Side-chain substitutions in a minibinder for a bacterial methyltransferase

The target was a class I SAM-dependent methyltransferase from Gammaproteobacteria, or possibly one domain of it. Its site combined strands and loops rich in aromatic and aliphatic residues with a helical region bearing lysines and an arginine.

Target sequence: MDANYYENEQNVANYIKFTPAHDGALLVDVLGEHLEQESSMLELGMGPGKDYKLLSERFRVTGSDFSRVFLERYRKHDSSADLLHLDARTLETDRTFDAIFSNKALIHMSRVELQKSFARQHALLNDQGLILHSFWYGAGESDFNDLTLVYHNENDLAEMLERSFDIVALERHAKMSEGDSVYVLARKK

Starting binder sequence: MDKKKLKPFIAELIDEAEDMIIIIIYDIENGDSFDFDDDDDGEDKIKYLILAKISLIALYDELSK

In silico complex, binder last:
Amino acid sequence: MDANYYENEQNVANYIKFTPAHDGALLVDVLGEHLEQESSMLELGMGPGKDYKLLSERFRVTGSDFSRVFLERYRKHDSSADLLHLDARTLETDRTFDAIFSNKALIHMSRVELQKSFARQHALLNDQGLILHSFWYGAGESDFNDLTLVYHNENDLAEMLERSFDIVALERHAKMSEGDSVYVLARKK
Amino acid sequence: MDKKKLKPFIAELIDEAEDMIIIIIYDIENGDSFDFDDDDDGEDKIKYLILAKISLIALYDELSK
């Protein structure tokens, strides 16, 4: 093994070892309180699969992302993974699930796009199905280099969802600092 | 831009840097070429990603004061 290659790998491993706790563990634990082990689940915007790995320990998880790069890399890492190339705004699939999960994967959607996504998620859920989504806490939106972040609070999430879903939990939580995030757990009516 | 609204953008950049580091790890595990045969270029990319993440965390913390 190239000594330079080894040093880089060790540096990356040491960095990951000292990275702060990932907020996905909290969200997965919340789901586990309301879902049976081996329930079917769709993750939206899985990225490199940090939450996918945690979810897979408890549930039958289908991972999805719009980026083929993340999906191709993850499939090489775990060839048994069930992965879909899927746009979370439109959710063009005929598969159904007991739950749908995202961790800050829907934060670039306009409120209209998000409402349409929630309507599609409702159609993809089995009876008594759940959604859990985490967002940055706040009101309004901000733009930087043509990238928009849309913030959410308890009231606006409840307003978007209460017609079609029963809110089970709607709570502030931490990603980088206490209270900087909010998650909603809701059950299909 | 409000400092409070800037912090989530910084947090997103931190996540992006971490995601890129993880992709590099997958390439190493599979023996795929991220092209570490040119040691300076590959080593610099990993070092810059780690430095970028650390610097962004420090900025995030400063904006929280």
């Amino acid at each position: 093994m190239d000594a330079n290659y080894y040093e880089n790998e060790q540096n990356v491993a040491n960095y990951i070892k000292f990275t702060p706790a990932h907020d996905g563990a909290l969200l997965v634990d919340v789901l586990g309180e309301h879902l049976e082990q081996e329930s079917s689940m769709l993750e939206l915007g899985m990225g490199p699969g940090k939450d996918y790995k945690l979810l897979s320990e408890r549930f039958r998880v289908t991972g999805s992302d719009f980026s083929r790069v993340f999906l191709e890399r993850y499939r090489k890492h775990d060839s048994s993974a069930d992965l879909l190339h899927l746009d979370a705004r439109t959710l063009e699939t005929d598969r159904t699930f007991d739950a749908i999960f995202s961790n800050k994967a829907l934060i670039h959607m306009s409120r209209v796009e998000l409402q349409k996504s929630f309507a599609r998620q409702h159609a993809l859920l089995n009876d008594q199905g759940l959604i859990l989504h985490s967002f940055w806490y706040g009101a309004g939106e901000s733009d930087f280099n043509d990238l928009t972040l849309v913030y959410h609070n308890e009231n606006d999430l409840a307003e978007m969802l209460e017609r079609s879903f029963d809110i089970v939990a709607l709570e502030r939580h931490a990603k980088m600092s206490e209270g900087d995030s909010v998650y909603v757990l809701a059950r299909k009516k | 831009m409000d400092k409070k609204k800037l912090k989530p953008f910084i947090a997103e950049l931190i996540d992006e840097a971490e995601d890129m580091i993880i992709i590099i790890i997958y390439d190493i595990e599979n023996g795929d070429s991220f092209d570490f045969d040119d040691d300076d270029d590959g080593e610099d990319k990993i070092k810059y990603l780690i430095l970028a993440k650390i610097s962004l965390i420090a900025l995030y913390d400063e904006l929280s004061k």

The 65-residue binder had two helices. The first made most of the contacts, running from target Trp136 and Phe144 past Pro48 and Lys50 to Arg73 and His77, while the second reached target Tyr15 and Met176. All structures and binding effects described here were computed, and however plausible, they were not measured. Each candidate was built from the incumbent, the leading design at that point, and compared with it.

1. Glu18Tyr, in the first helix, reduced predicted binding. The glutamate had formed a salt bridge with target Lys50, which a neutral aromatic ring cannot reproduce. Losing that charge pair may have been the cause, although the candidate could not be placed reliably on the target. The starting design remained the incumbent.

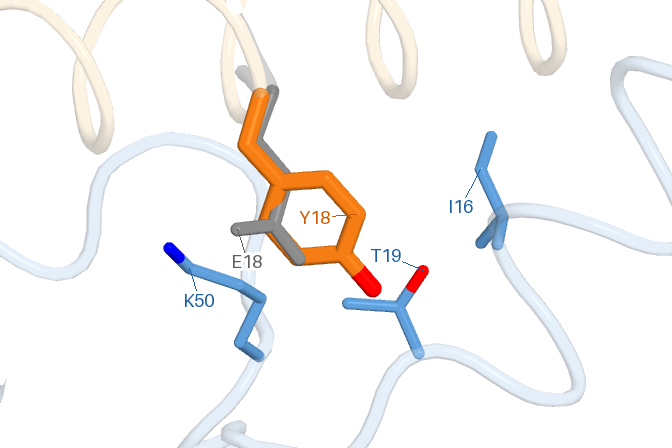
Glu18Tyr beside target Ile16, Thr19 and Lys50, with the old side chain gray, the new one orange and target residues blue. The close-ups each come from a single predicted structure, whose polar contacts are dashed; the description keeps to bonds found in a majority of the models.

2. With Pro8His, near the start of the same helix, predicted binding was essentially unchanged. Histidine kept proline's contacts with target Trp136 and Tyr151, reached Asp180 and hydrogen-bonded to the Tyr137 backbone. Binder Lys5 gained a hydrogen bond to the target Glu141 backbone, while binder Tyr60 lost one to Asp180. The extra contacts brought no net benefit, and the substitution was not kept.

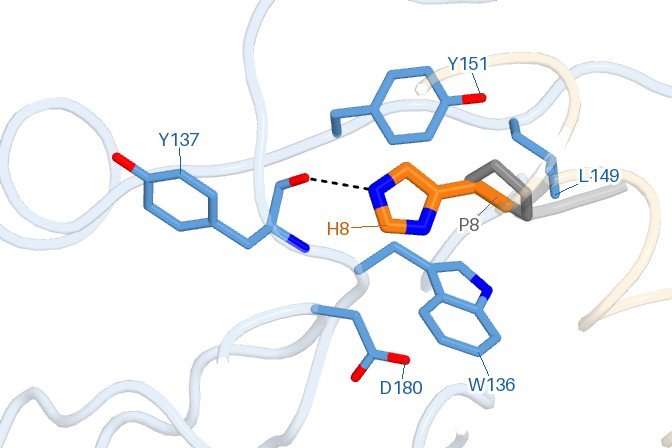
Pro8His among target Trp136, Tyr137, Leu149, Tyr151 and Asp180.

3. The Ile54Glu candidate outperformed the incumbent in silico by a wide margin and replaced it. Neither side chain at this second-helix position touched the target consistently, so the contacts did not explain the gain. Exchanging a hydrophobic residue for a charged, helix-friendly one may have favored the binder's own fold, but that is conjecture.

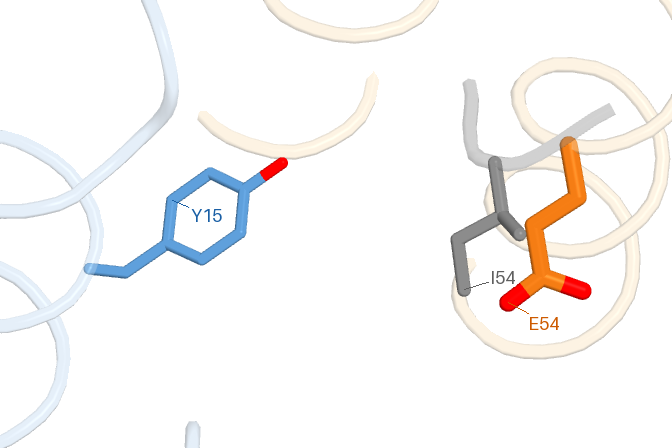
Ile54Glu shown with target Tyr15.

4. Ile25Leu left the modelled interface about as good as before. Both residues rested against target Val12 from the first helix, suggesting that this hydrophobic contact accepted either branching pattern. The incumbent kept its isoleucine.

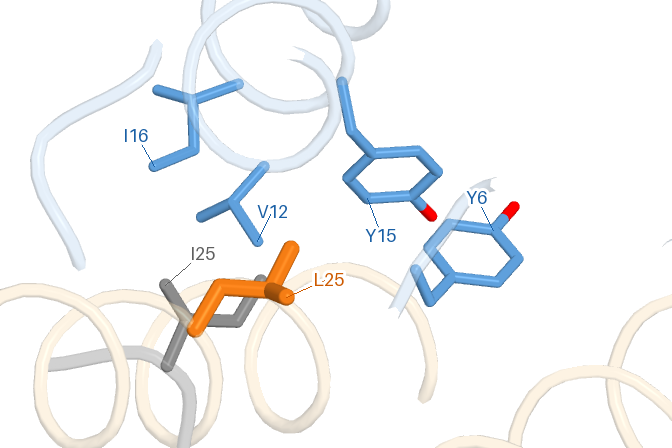
Ile25Leu near target Tyr6, Val12, Tyr15 and Ile16.

5. Asp19Gln was expected to give a much weaker binder and was discarded. In the middle of the first helix, aspartate had lain against target Pro48 and formed a salt bridge with Lys50. Glutamine is longer and uncharged, and either difference could have mattered. No dependable binding arrangement emerged to show which.

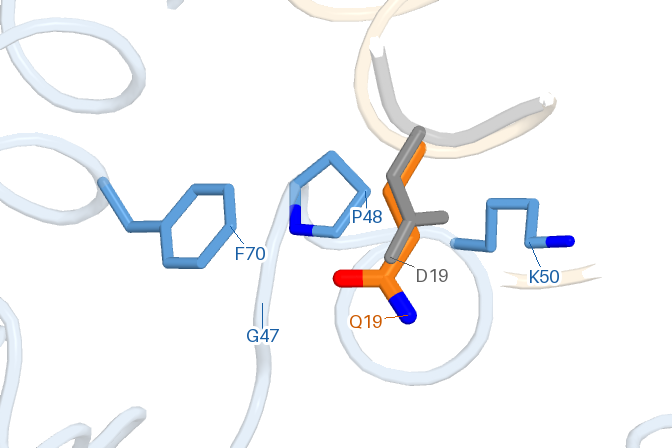
Asp19Gln with target Gly47, Pro48, Lys50 and Phe70.

6. Ile22Thr, one helical turn further along, underperformed badly in silico and was dropped. Isoleucine had nestled against target Ile16, Pro48 and Lys50. The candidate's placement was uncertain, but the smaller, more polar threonine probably offered too little hydrophobic surface for this spot.

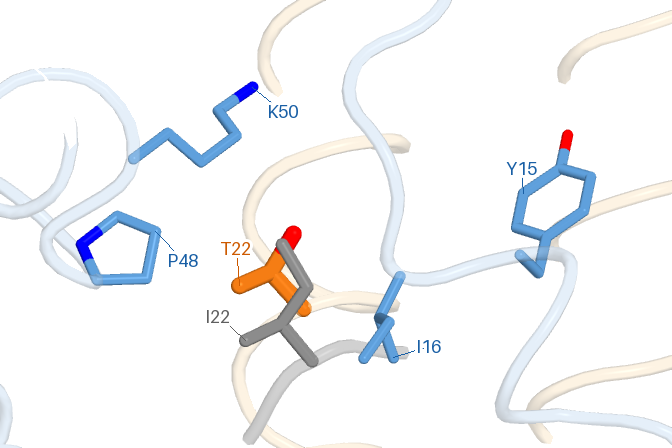
Ile22Thr among target Tyr15, Ile16, Pro48 and Lys50.

7. Asp27Tyr sharply reduced predicted binding, so the incumbent stood. This first-helix aspartate had both touched target Arg73 and paired with its charge. Tyrosine can stack against arginine, but the candidate found no convincing position on the target, suggesting that a ring was a poor replacement for the salt bridge.

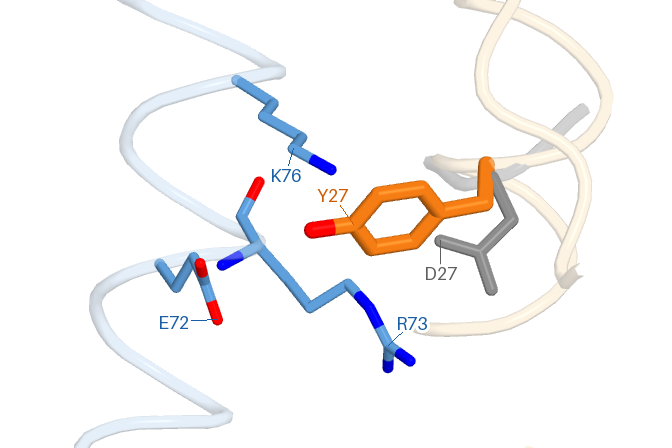
Asp27Tyr, overlaid on the earlier design's pose, near target Glu72, Arg73 and Lys76.

8. With Ile22Phe, the modelled interface deteriorated severely, and the candidate was rejected. No trustworthy arrangement replaced the isoleucine's fit against target Ile16, Pro48 and Lys50. Phenylalanine is amply hydrophobic, so this result and the threonine result together suggested that the position also demanded a particular size and shape.

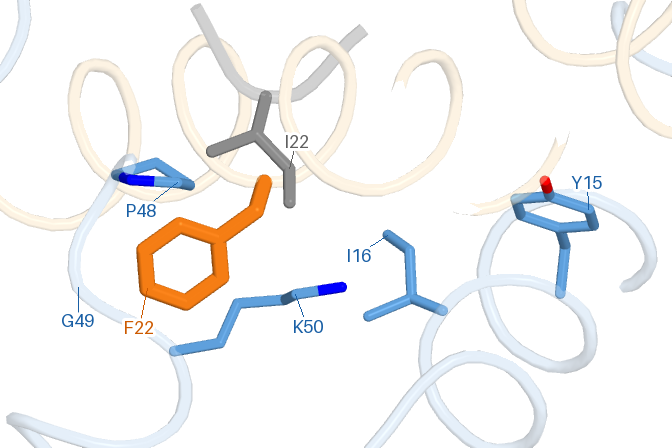
Ile22Phe with target Tyr15, Ile16, Pro48, Gly49 and Lys50.

9. Glu12Met, Glu29Tyr and Glu43Arg together underperformed greatly in silico, and none was kept. Binder Glu12 had hydrogen-bonded to target Trp136 and lain against it, Ile107 and Leu149, whereas methionine touched only Leu147. Binder position 29 exchanged a hydrogen bond to target His77 for one to Glu9, with contact to Val12, and the new second-helix arginine reached target Ala3. Binder Pro8 also lost touch with Trp136. Loosening around that tryptophan was a plausible cause, but no substitution could be singled out.

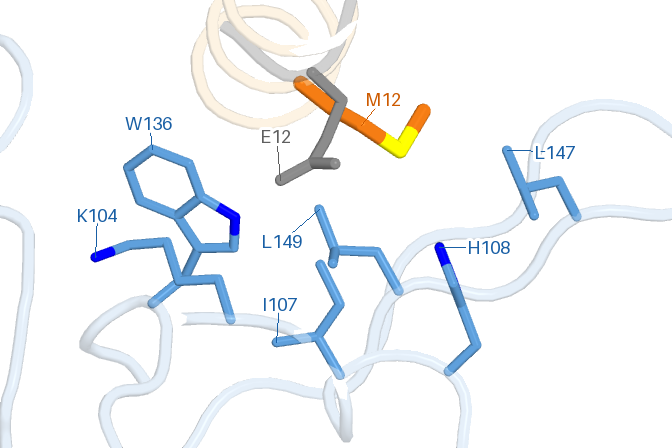
Glu12Met amid target Lys104, Ile107, His108, Trp136, Leu147 and Leu149.

10. Combining Glu12Asp, Glu18Lys and Asp19Glu greatly reduced predicted binding, and the incumbent stayed. The candidate could not be positioned with any certainty. The first substitution shortened the side chain that had reached target Trp136, the second turned a partner of target Lys50 into a like charge, and the third lengthened Lys50's other partner. Any of these could have contributed.

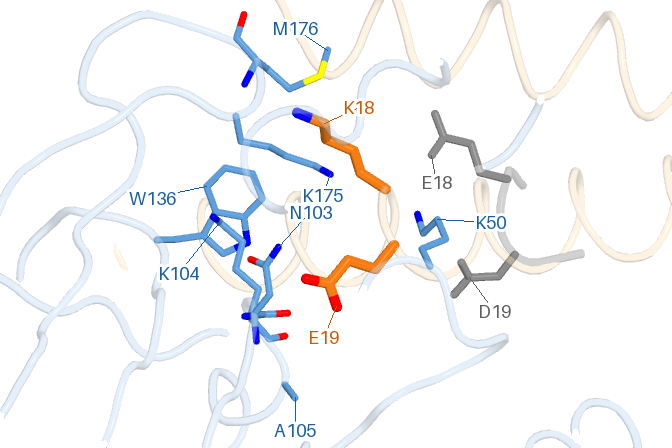
Asp19Glu and Glu18Lys, overlaid on the earlier design's pose, with target Lys50, Asn103, Lys104, Ala105, Trp136, Lys175 and Met176.

11. A candidate carrying Asp19Glu, Glu29Lys and Lys53Glu was expected to be a far weaker binder and was set aside. Binder Glu19 still touched target Pro48 but lacked the Lys50 salt bridge, despite keeping the negative charge. Binder Lys29 paired with target Glu9 in place of the former hydrogen bond to His77, and position 53, in the second helix, only grazed the target before and after. Binder Tyr26 also lost its hold on target Pro48, and binder Glu12 its contact with Ile107. The result hinted that reach mattered at position 19, though the three effects could not be separated.

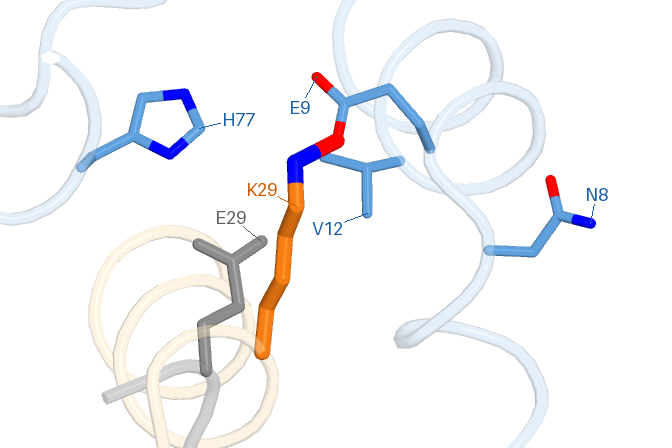
Glu29Lys near target Asn8, Glu9, Val12 and His77.

12. The modelled interface deteriorated with Tyr60His, late in the second helix. Histidine preserved the contact with target Met176 but lost tyrosine's hydrogen bond to Ser177, and the binder shifted on the target. The shorter ring probably could not reach its partner in this target loop. Tyrosine was retained.

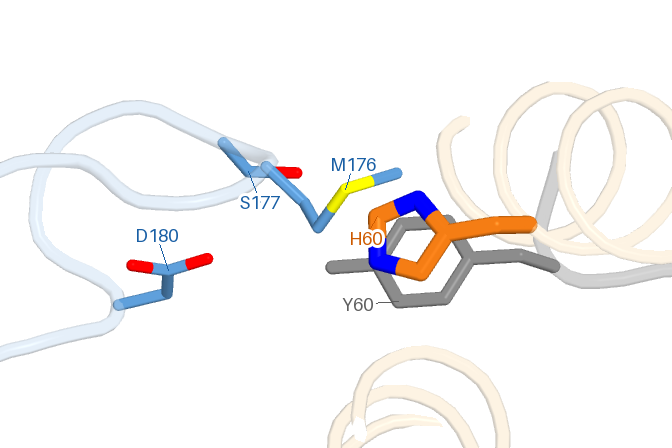
Tyr60His beside target Met176, Ser177 and Asp180.

13. Glu12Gly underperformed in silico and was not adopted. Removing the side chain erased the hydrogen bond to target Trp136 and the contacts with Ile107, Trp136 and Leu149. Glutamate seemed to serve here through both its nonpolar stem and its polar tip, although glycine's tendency to destabilize helices may also have played a part.

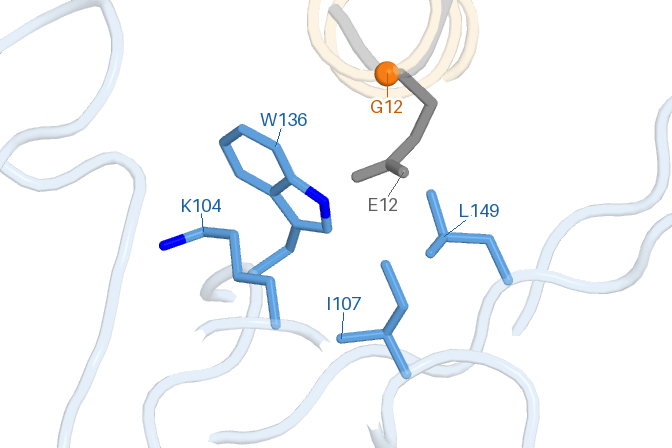
Glu12Gly with target Lys104, Ile107, Trp136 and Leu149.

14. With Asp19Pro, Ile25Thr and Asp32Phe, predicted binding fell steeply, leaving the incumbent in place. The binder lost the acids that had paired with target Lys50 and, from the loop between its helices, Lys76. It also gained a more polar residue where it had touched target Val12. A mid-helix proline could have distorted the backbone as well, but with no credible model of the complex, the causes stayed unresolved.

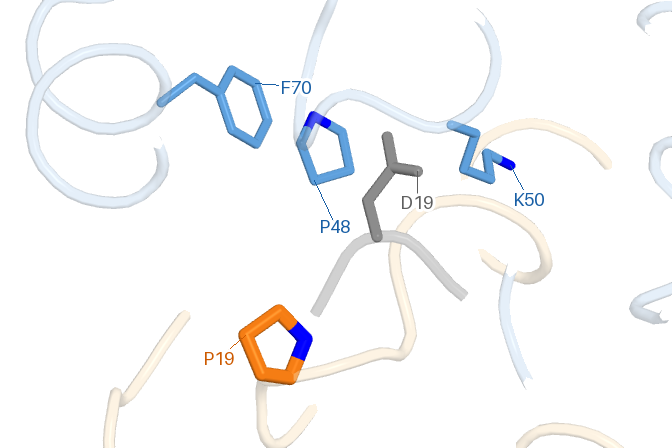
Asp19Pro, overlaid on the earlier design's pose, near target Pro48, Lys50 and Phe70.

15. Phe9His improved predicted binding and gave a new incumbent. Early in the first helix, phenylalanine had lain across target Ser142, Asp143, Phe144, Leu147 and Leu149. Histidine kept these contacts except Leu147 and added hydrogen bonds to the side chain and backbone of Ser142. Binder Lys5 also bonded to the target Glu141 backbone. A ring with polar nitrogens apparently suited this partly polar strand surface better than a purely hydrophobic one.

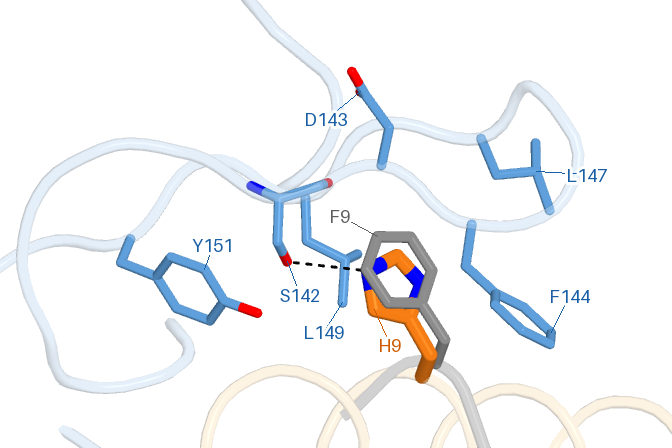
Phe9His against target Ser142, Asp143, Phe144, Leu147, Leu149 and Tyr151.

16. The combination of Pro8Ala, Asp39Val and Asp40Glu was expected to be a stronger binder, and all three were carried forward. Alanine maintained the contacts with target Trp136 and Tyr151, while positions 39 and 40, in the second helix, had no lasting target contact before or after. Binder Lys4 came to rest on target Tyr137, albeit near the like charge of Arg172, and binder Phe34 met Arg73. Binder His9 lost its bond to the Ser142 backbone, and binder Leu6 and Ile50 lost touch with target Phe144 and Tyr15, respectively. Alanine may have steadied the helix, but these mixed changes did not establish the source of the gain.

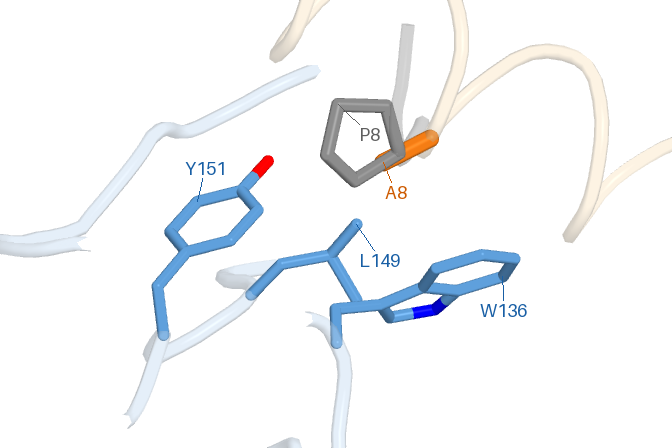
Pro8Ala next to target Trp136, Leu149 and Tyr151.

17. Ile23Leu, Glu43Ile and Ala52Thr left predicted binding roughly level, and the incumbent was retained. In the first helix, leucine touched target Phe70 and Arg73 just as isoleucine had. In the second, Ile43 picked up a contact with target Glu9, while position 52 still had no regular partner. Binder Lys5 gained hydrogen bonds to target Ala139 and Tyr151, but binder Lys4 left Tyr137, so gains and losses may have balanced.

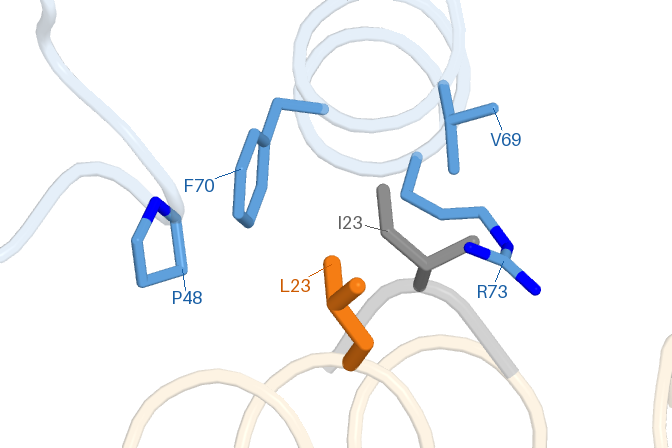
Ile23Leu with target Pro48, Val69, Phe70 and Arg73.

18. Ile23Leu with Asn30Thr and Asp61Glu performed on a par with the incumbent in silico and was not adopted. Leucine again preserved the contacts with target Phe70 and Arg73. Binder Asn30 had leaned on target Lys76, whereas threonine only brushed Lys76 and His77. Position 61 had no persistent contact either way, and binder Tyr26 lost touch with target Arg73. These small changes appeared to be tolerated.

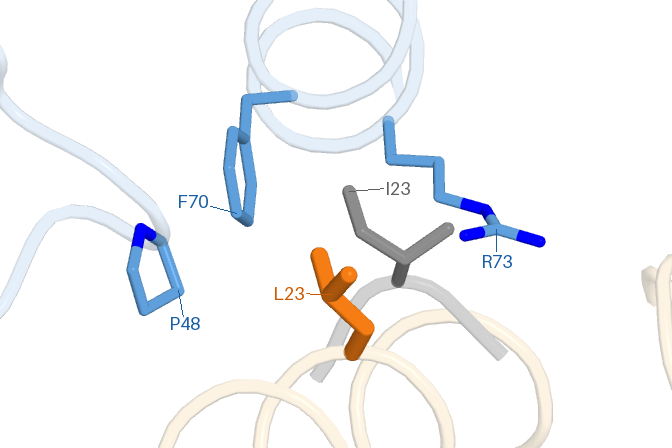
Ile23Leu beside target Pro48, Phe70 and Arg73.

The best design overall was candidate 16, which carried Pro8Ala, Phe9His, Asp39Val, Asp40Glu and Ile54Glu. It far outperformed the starting design in silico, and its interface was modelled with confidence.

Final binder sequence: MDKKKLKAHIAELIDEAEDMIIIIIYDIENGDSFDFDDVEDGEDKIKYLILAKESLIALYDELSK

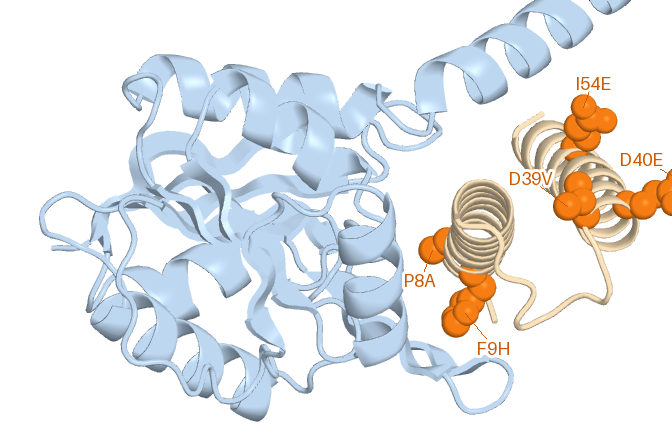
The final complex, with the target pale blue, the binder pale orange and side chains that differ from the start shown as orange spheres.

For this target, the predictions favored a long helix with acids facing the basic residues: binder Glu18 and Asp19 at target Lys50, and Asp27 at Arg73. Between them, binder position 22 preferred isoleucine to a smaller polar or larger aromatic residue, while positions 23 and 25 accepted leucine too. At the target's strands, the models favored binder Glu12 bonding to Trp136 and His9 bonding to Ser142, with alanine sufficient at position 8. Binder Tyr26 lay between target Pro48 and His77 but was never varied. In the second helix, they favored Tyr60 reaching target Ser177 and, for reasons the contacts left open, glutamate at position 54.

The predictions argued against neutralizing the acids at binder positions 18, 19 and 27, resizing Ile22, or shortening Glu12 or Tyr60. Less certainly, since it was only tried in combinations, they also discouraged lengthening Asp19 even with its charge preserved.